The surface this binder covers on its target, a GHKL domain-containing protein from Enterobacterales, is a patch of helices and loops where aromatic and aliphatic side chains lie among a few charged ones. The binder, a 63-residue miniprotein, met it with two helices.

Target sequence: KDSLDILYKWFTWSGESKTSFDMKAAMDKAISAVEQFHSWMNITLIQKNESDTQFKGKYFTDTVMILTLLFENAVKHSNFKDSCHINIHVYESGAKININVNNKINAPLNSDEQKIIYDINEDLEKNIIDNSTKDNGSGLYKVKKILTHHLKTDSKVYISCKDTDFNVFISFSKIGNIIHE

Starting binder sequence: MKMIIVDLEINGKIFRVEIPEHMYEAYLKMKEKYEKNKGDKEIEDDFNFLLEFLKVYFGGIEI

Modelled complex:
Amino acid sequence: KDSLDILYKWFTWSGESKTSFDMKAAMDKAISAVEQFHSWMNITLIQKNESDTQFKGKYFTDTVMILTLLFENAVKHSNFKDSCHINIHVYESGAKININVNNKINAPLNSDEQKIIYDINEDLEKNIIDNSTKDNGSGLYKVKKILTHHLKTDSKVYISCKDTDFNVFISFSKIGNIIHE
Amino acid sequence: MKMIIVDLEINGKIFRVEIPEHMYEAYLKMKEKYEKNKGDKEIEDDFNFLLEFLKVYFGGIEI
């Protein structure tokens, strides 16, 4: 049994204590965790939350885990010593929840780095994500695994870097059983 | 970046992870806080989440 199966079991355990939650509650918990890992760093999270969707409480821990992975990736790629500015935009388009996490990087990606990003995006698109060590430490294969296996929703995860703007995009369907009415 | 091997106990099972030194330092601080504050639900929940995060993020292997 791989680590994803174990993760799946533990997260459903945690969610039973809440009836519902919104993305703000999950974001608040996730950033608190990341700040503890990087206590020397001034992390500024700028939130633009245009979704008032309520999610079933059993998905709270999974959602916090996804956001924690995204924020940790943003800190890792920022390459600044003592500060990190993270912008997160949550919005809805059709039947989808969309999340964009943006941070600045020190310099545009060189060709080797662009190749790494291309390979990760190709793996994410094709769902070739079982070996989590192949994501260059980004955690994004794990994010896709949680969306796919625990939330059981159609999802897209990809990286876009233009100049010094590093973006991770998440899109997943509200159709199914994740929404609290 | 220096990596530290840590054995995490999660619900009676042991998972071996290799984590960066700065996360190991945070783990130790939170573990001490957990041990000194048994019965505090918020502290226990925070520590349990930390263990799950480290297991997930670093690919913890049950031993």

At the start, the binder's first helix lay against the target's Gln36, Phe37 and Trp40, while its second covered a helical face running from Val64 to Glu72. All structures and binding effects described here were predicted by computer, and none was measured. Each mutant carried one swap and was compared with the current lead, the best design up to that point.

## Mutant 1: Phe53 to Asp

Swapping Phe53 to Asp gave a poorer predicted binder than the starting design. From the binder's second helix, the phenyl ring had rested against the target's Phe37, Met65, Thr68, Leu69 and Glu72. The mutant could not be placed reliably, probably because a short, charged side chain cannot fill that largely greasy site.

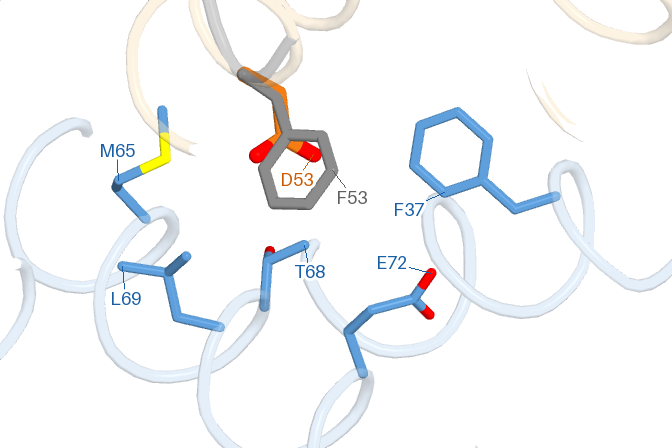
Phe53 to Asp, overlaid on the earlier pose, with the old side chain gray, the new one orange, and target Phe37, Met65, Thr68, Leu69 and Glu72 blue. Throughout, dashed lines are the polar contacts of just the one model drawn; the discussion ignores those that don't recur across predictions.

## Mutant 2: Met23 to Phe

Computed binding went down with Met23 to Phe, in the binder's first helix. Methionine had touched the target's Phe37 and Glu72, and the mutant's position was uncertain. A rigid ring with no polar group may be an awkward neighbour for the glutamate.

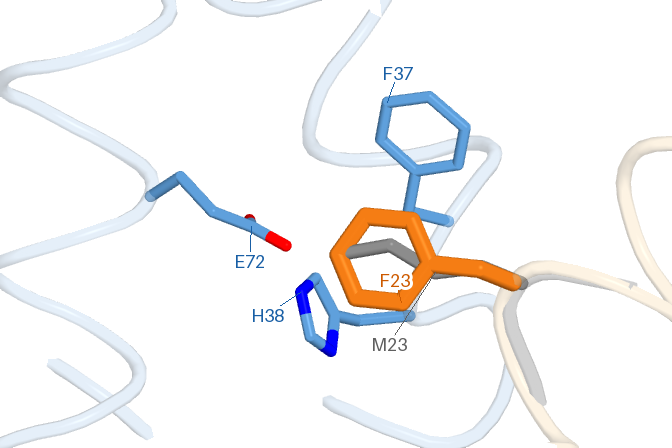
Met23 to Phe, overlaid on the earlier pose, beside target Phe37, His38 and Glu72.

## Mutant 3: Gly59 to Asp

Gly59 to Asp ranked better and became the current lead. Glycine, in the loop after the binder's second helix, had made no lasting contact, whereas aspartate formed a salt bridge with the target's Lys142. That charge pair plausibly explains the gain, although the binder also shifted on the target.

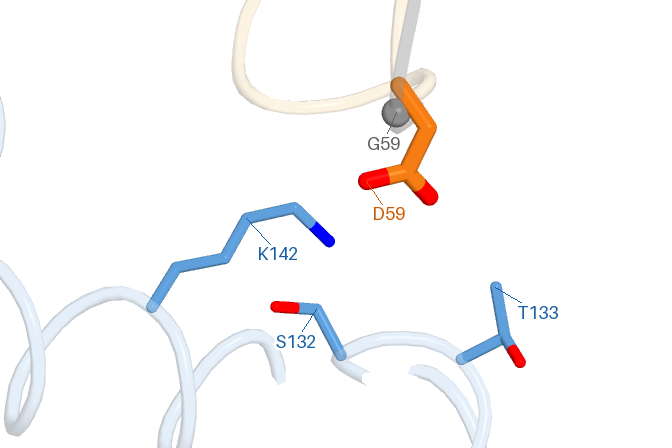
Gly59 to Asp, with target Ser132, Thr133 and Lys142.

## Mutant 4: Asp59 to Asn

Changing the new Asp59 to Asn was expected to reduce affinity, so aspartate stayed. Asparagine is nearly the same size but neutral, and cannot form the salt bridge to the target's Lys142. No dependable pose emerged, which suggests that the charge itself mattered.

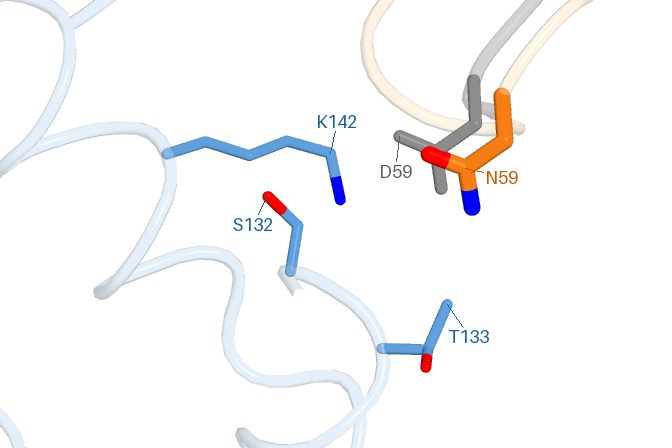
Asp59 to Asn, near target Ser132, Thr133 and Lys142.

## Mutant 5: Phe53 to Trp

Phe53 to Trp ranked worse than the current lead. Phenylalanine had nestled among the target's Phe37, Met65, Thr68 and Leu69, and the tryptophan version found no clear fit. Since tryptophan is also aromatic, its extra bulk is the likely problem.

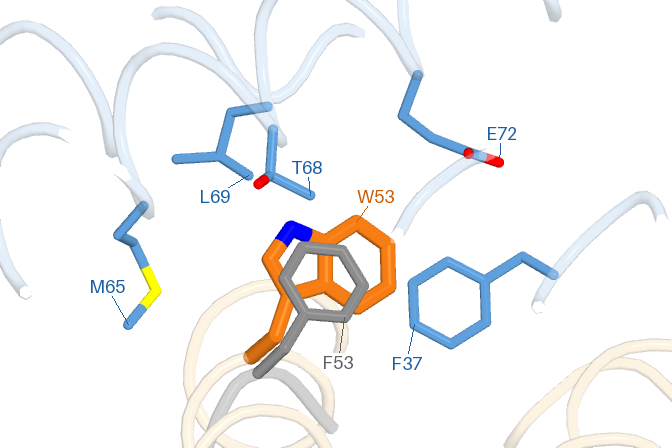
Phe53 to Trp, among target Phe37, Met65, Thr68, Leu69 and Glu72.

## Mutant 6: Asn48 to Asp

With Asn48 to Asp, in the second helix, the design was a poorer predicted binder. The asparagine had no consistent partner on the target, and the mutant's placement was unreliable, so the contacts do not explain this loss.

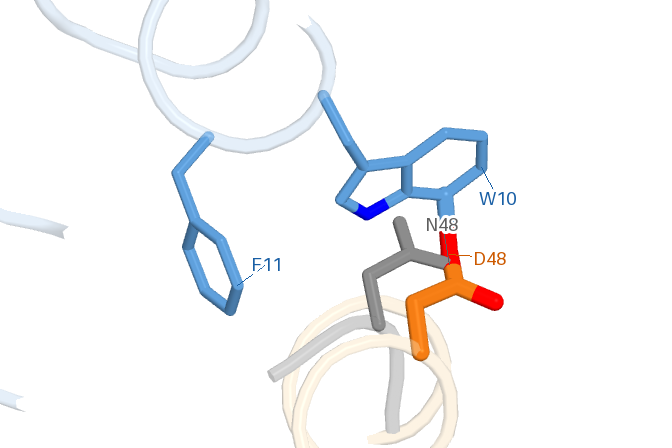
Asn48 to Asp, with target Trp10 and Phe11.

## Mutant 7: Val56 to Arg

Val56 to Arg lowered computed binding. Valine, late in the second helix, had leaned on the target's Met65 and Lys142, and with arginine the complex was poorly defined. A long, positive side chain may crowd the methionine and repel the lysine.

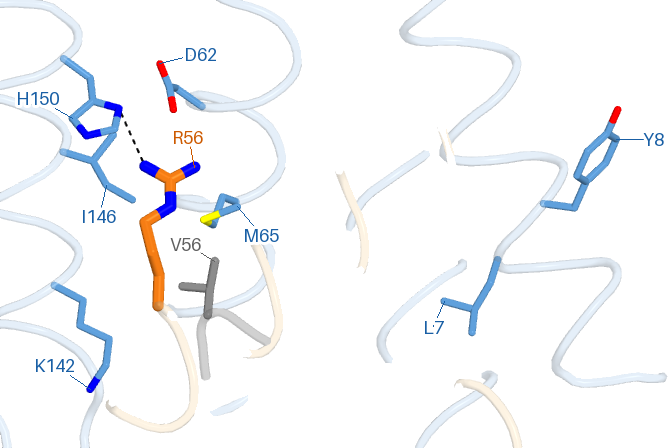
Val56 to Arg, with target residues including Leu7, Met65 and Lys142.

## Mutant 8: Glu52 to Asp

Shortening Glu52 to Asp made the design rank far worse. This second-helix glutamate had only grazed the target's Met65, too little to explain so large a drop, and the mutant had no trustworthy pose. Aspartate's lower tendency to form helices may have contributed.

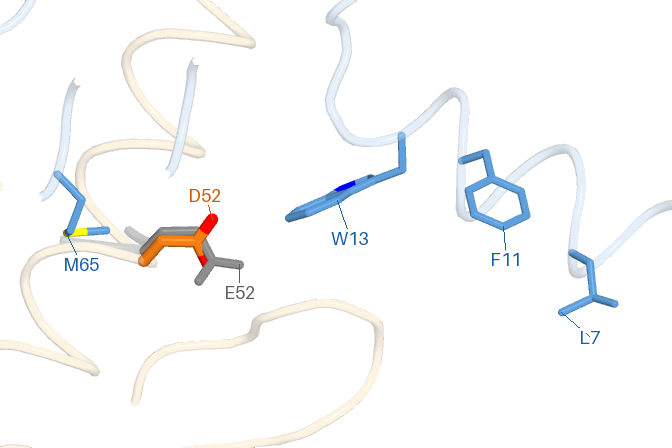
Glu52 to Asp, beside target Leu7, Phe11, Trp13 and Met65.

## Mutant 9: His22 to Leu

His22 to Leu was expected to reduce affinity sharply. Histidine, in the first helix, had lain against the target's Trp40, while the leucine version could not be positioned with confidence. Leucine lacks both the flat ring and its polar nitrogens, and either loss could matter.

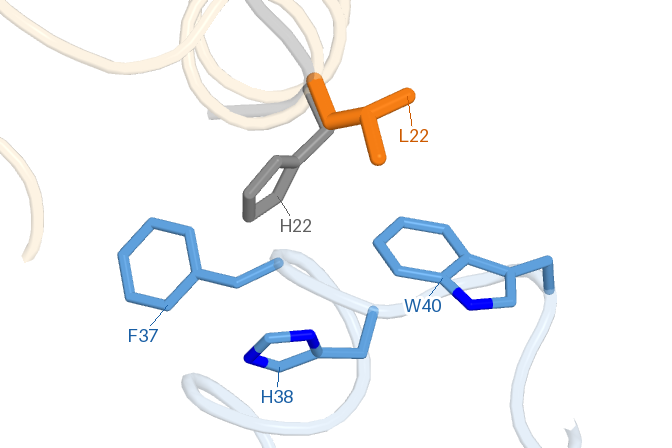
His22 to Leu, overlaid on the earlier pose, with target Phe37, His38 and Trp40.

## Mutant 10: Tyr57 to Leu

Computed binding fell steeply with Tyr57 to Leu. At the end of the second helix, tyrosine had contacted the target's Leu69 while its backbone hydrogen-bonded to Lys142. The mutant's pose was unresolved. Leucine could in principle keep a backbone bond, so the missing phenol ring is the likelier cause.

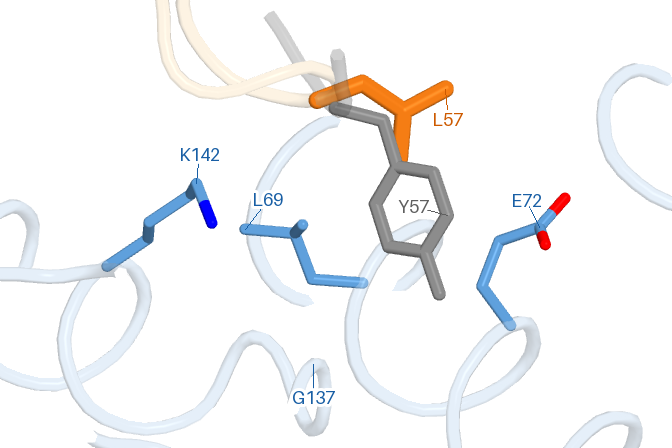
Tyr57 to Leu, near target Leu69, Glu72, Gly137 and Lys142.

## Mutant 11: His22 to Gln

His22 to Gln produced a much poorer predicted binder. Histidine's contact with the target's Trp40 gave way to an uncertain arrangement. Glutamine can mimic some of histidine's hydrogen bonding, so polarity alone seemed insufficient here.

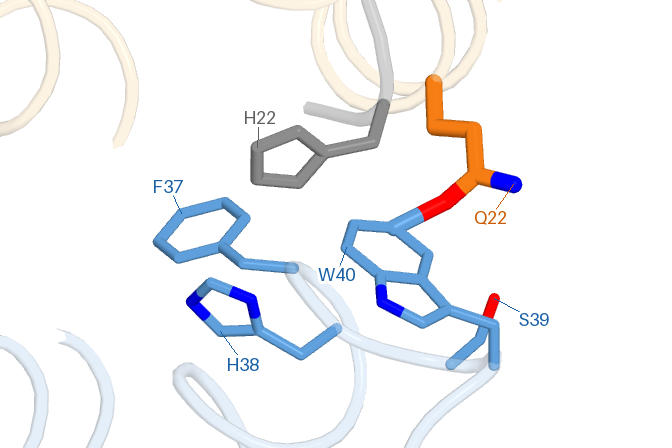
His22 to Gln, with target Phe37, His38, Ser39 and Trp40.

## Mutant 12: Glu52 to Met

Computed binding went up with Glu52 to Met, which joined Asp59 in the current lead. Where glutamate had just brushed the target's Met65, methionine settled against Leu7, Phe11 and Met65. A flexible, uncharged chain probably suits these nonpolar neighbours better than either acid did. Elsewhere, binder Phe15 picked up a contact with target Trp10, and binder Asp45 gained a hydrogen bond to the backbone of target Ser14.

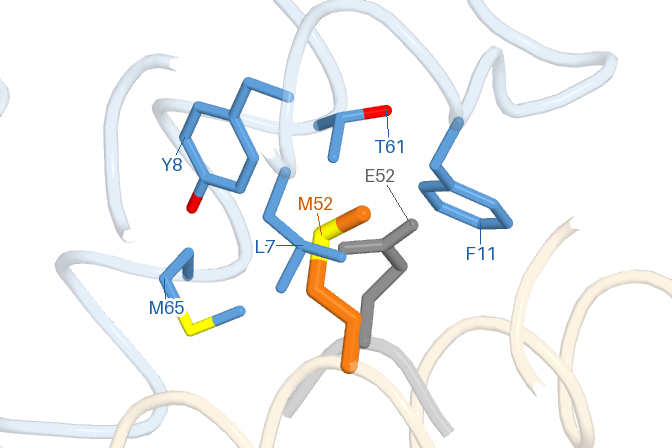
Glu52 to Met, among target Leu7, Tyr8, Phe11, Thr61 and Met65.

## Mutant 13: Phe49 to Glu

Phe49 to Glu ranked far below the current lead. This second-helix ring had been surrounded by the target's Phe11, Trp13, Ala33, Val64, Met65 and Thr68. No convincing complex was modelled with glutamate, which presumably gives up that packing and would be costly to bury away from water.

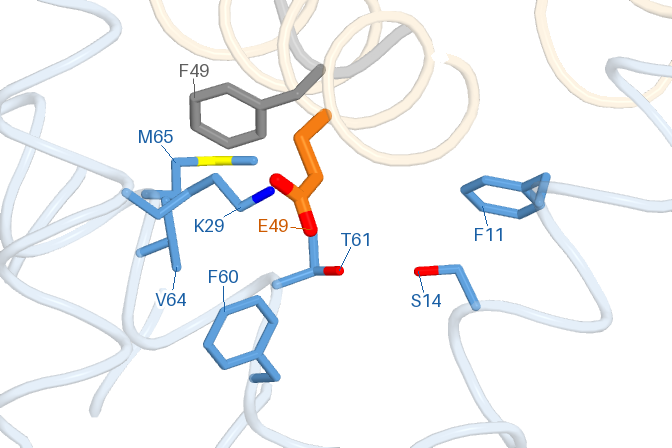
Phe49 to Glu, with target residues including Phe11, Lys29, Val64 and Met65.

## Mutant 14: Lys55 to Tyr

A large drop in predicted affinity followed Lys55 to Tyr, also in the second helix. Lysine had made only glancing contact with the target's Ser3, and the mutant lacked a well-defined pose. The contacts leave this result unexplained.

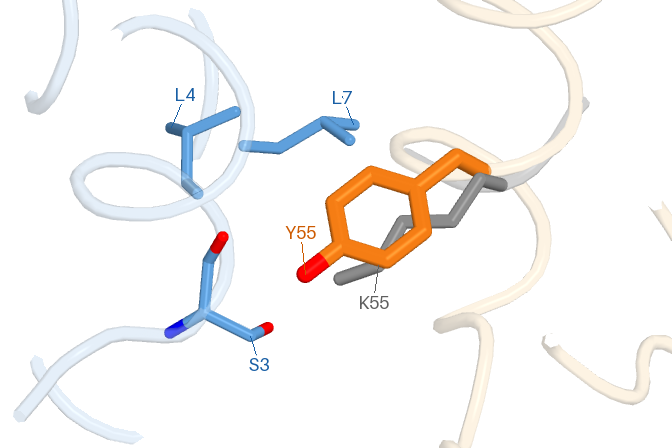
Lys55 to Tyr, overlaid on the earlier pose, beside target Ser3, Leu4 and Leu7.

## Mutant 15: His22 to Phe

His22 to Phe was a far poorer predicted binder. Histidine had still been resting on the target's Trp40, yet substituting another flat ring left the binder's placement in doubt. Taken with leucine and glutamine, this hints that the position needed histidine's particular mix of compact ring and polarity.

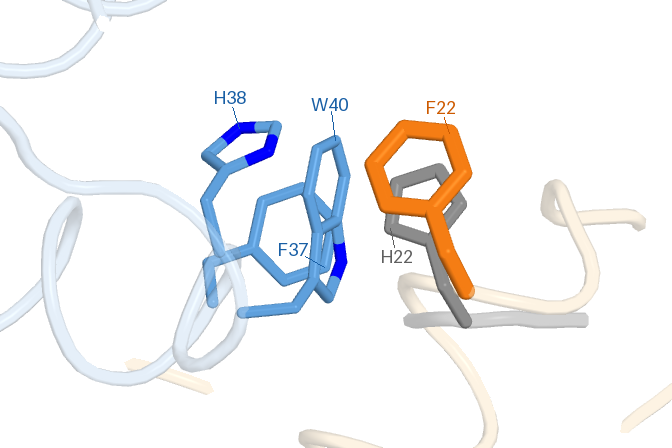
His22 to Phe, near target Phe37, His38 and Trp40.

## Mutant 16: Phe53 to Ala

Trimming Phe53 to Ala sent computed binding far down. The ring had spanned the target's Phe37, Met65, Thr68, Leu69 and Glu72, and without it no reliable fit appeared. A methyl group would probably leave a hollow, so with aspartate and tryptophan also losing, both size and nonpolar character seemed to count.

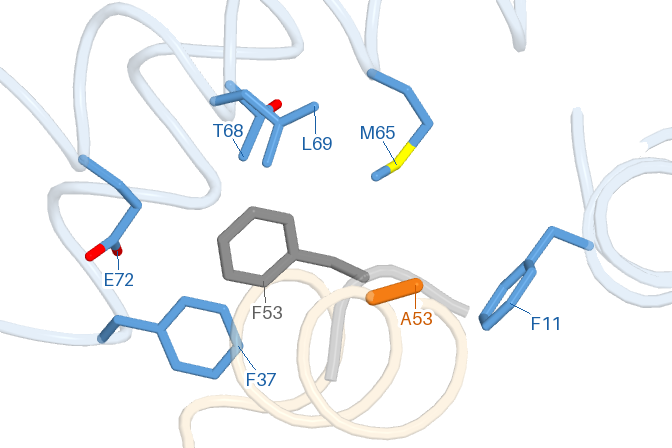
Phe53 to Ala, with target Phe11, Phe37, Met65, Thr68, Leu69 and Glu72.

## Mutant 17: Met23 to Tyr

Met23 to Tyr was expected to enhance affinity greatly, and it was kept. By this stage methionine touched only the target's Phe37. Tyrosine held that contact, lay against Glu72 as well, and hydrogen-bonded to it. Binder Met52 also reached target Thr61, while binder Phe49, Leu54 and Tyr57 lost contact with target Ala33, Phe37 and Glu72, respectively.

The hydroxyl may be why tyrosine helped where phenylalanine had hurt, since it offers the glutamate a partner. Those swaps were made on different leads, however, so the comparison does not isolate it.

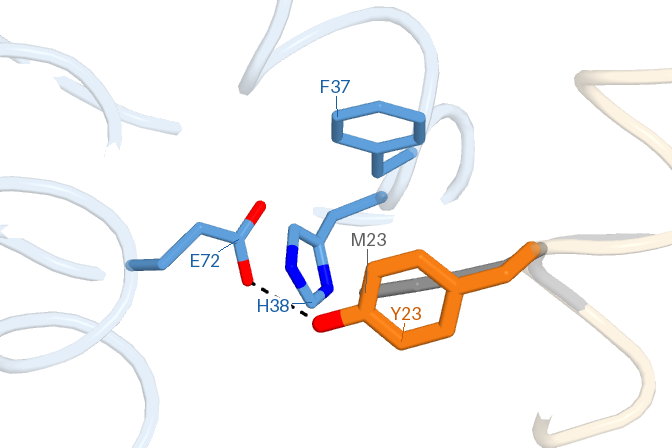
Met23 to Tyr, beside target Phe37, His38 and Glu72.

## What this target wants from a binder

The best design overall combined Gly59 to Asp, Glu52 to Met and Met23 to Tyr. It ranked far better than the start, and its interface was predicted with confidence.

Final binder sequence: MKMIIVDLEINGKIFRVEIPEHYYEAYLKMKEKYEKNKGDKEIEDDFNFLLMFLKVYFDGIEI

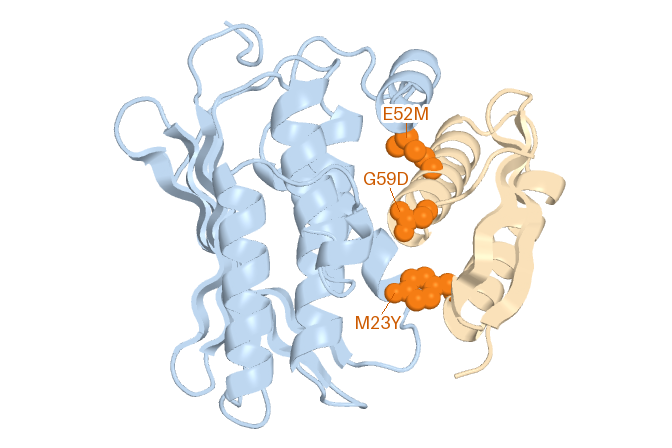
The whole final complex, with the target pale blue, the binder pale orange, and the side chains that differ from the start as orange spheres.

The predictions favor a nonpolar face on the binder's second helix, covering the target's surface around Met65. That means phenylalanine at 49 and 53, methionine at 52, compact valine at 56 and tyrosine at 57. Around this core, they favor polar groups matched to the target's charges: a tyrosine at binder position 23 for Glu72, and an aspartate at 59 for Lys142.

They argue against putting charge into the core at 49, 52, 53 or 56, enlarging or shrinking the ring at 53, trading the ring at 57 for leucine, or neutralizing 59. They also favor leaving the binder's His22, Asn48 and Lys55 alone, though the reasons are less clear. His22 was no longer among the final contacts, and the other two had little or no contact when swapped, yet every replacement tried at these positions lowered computed binding.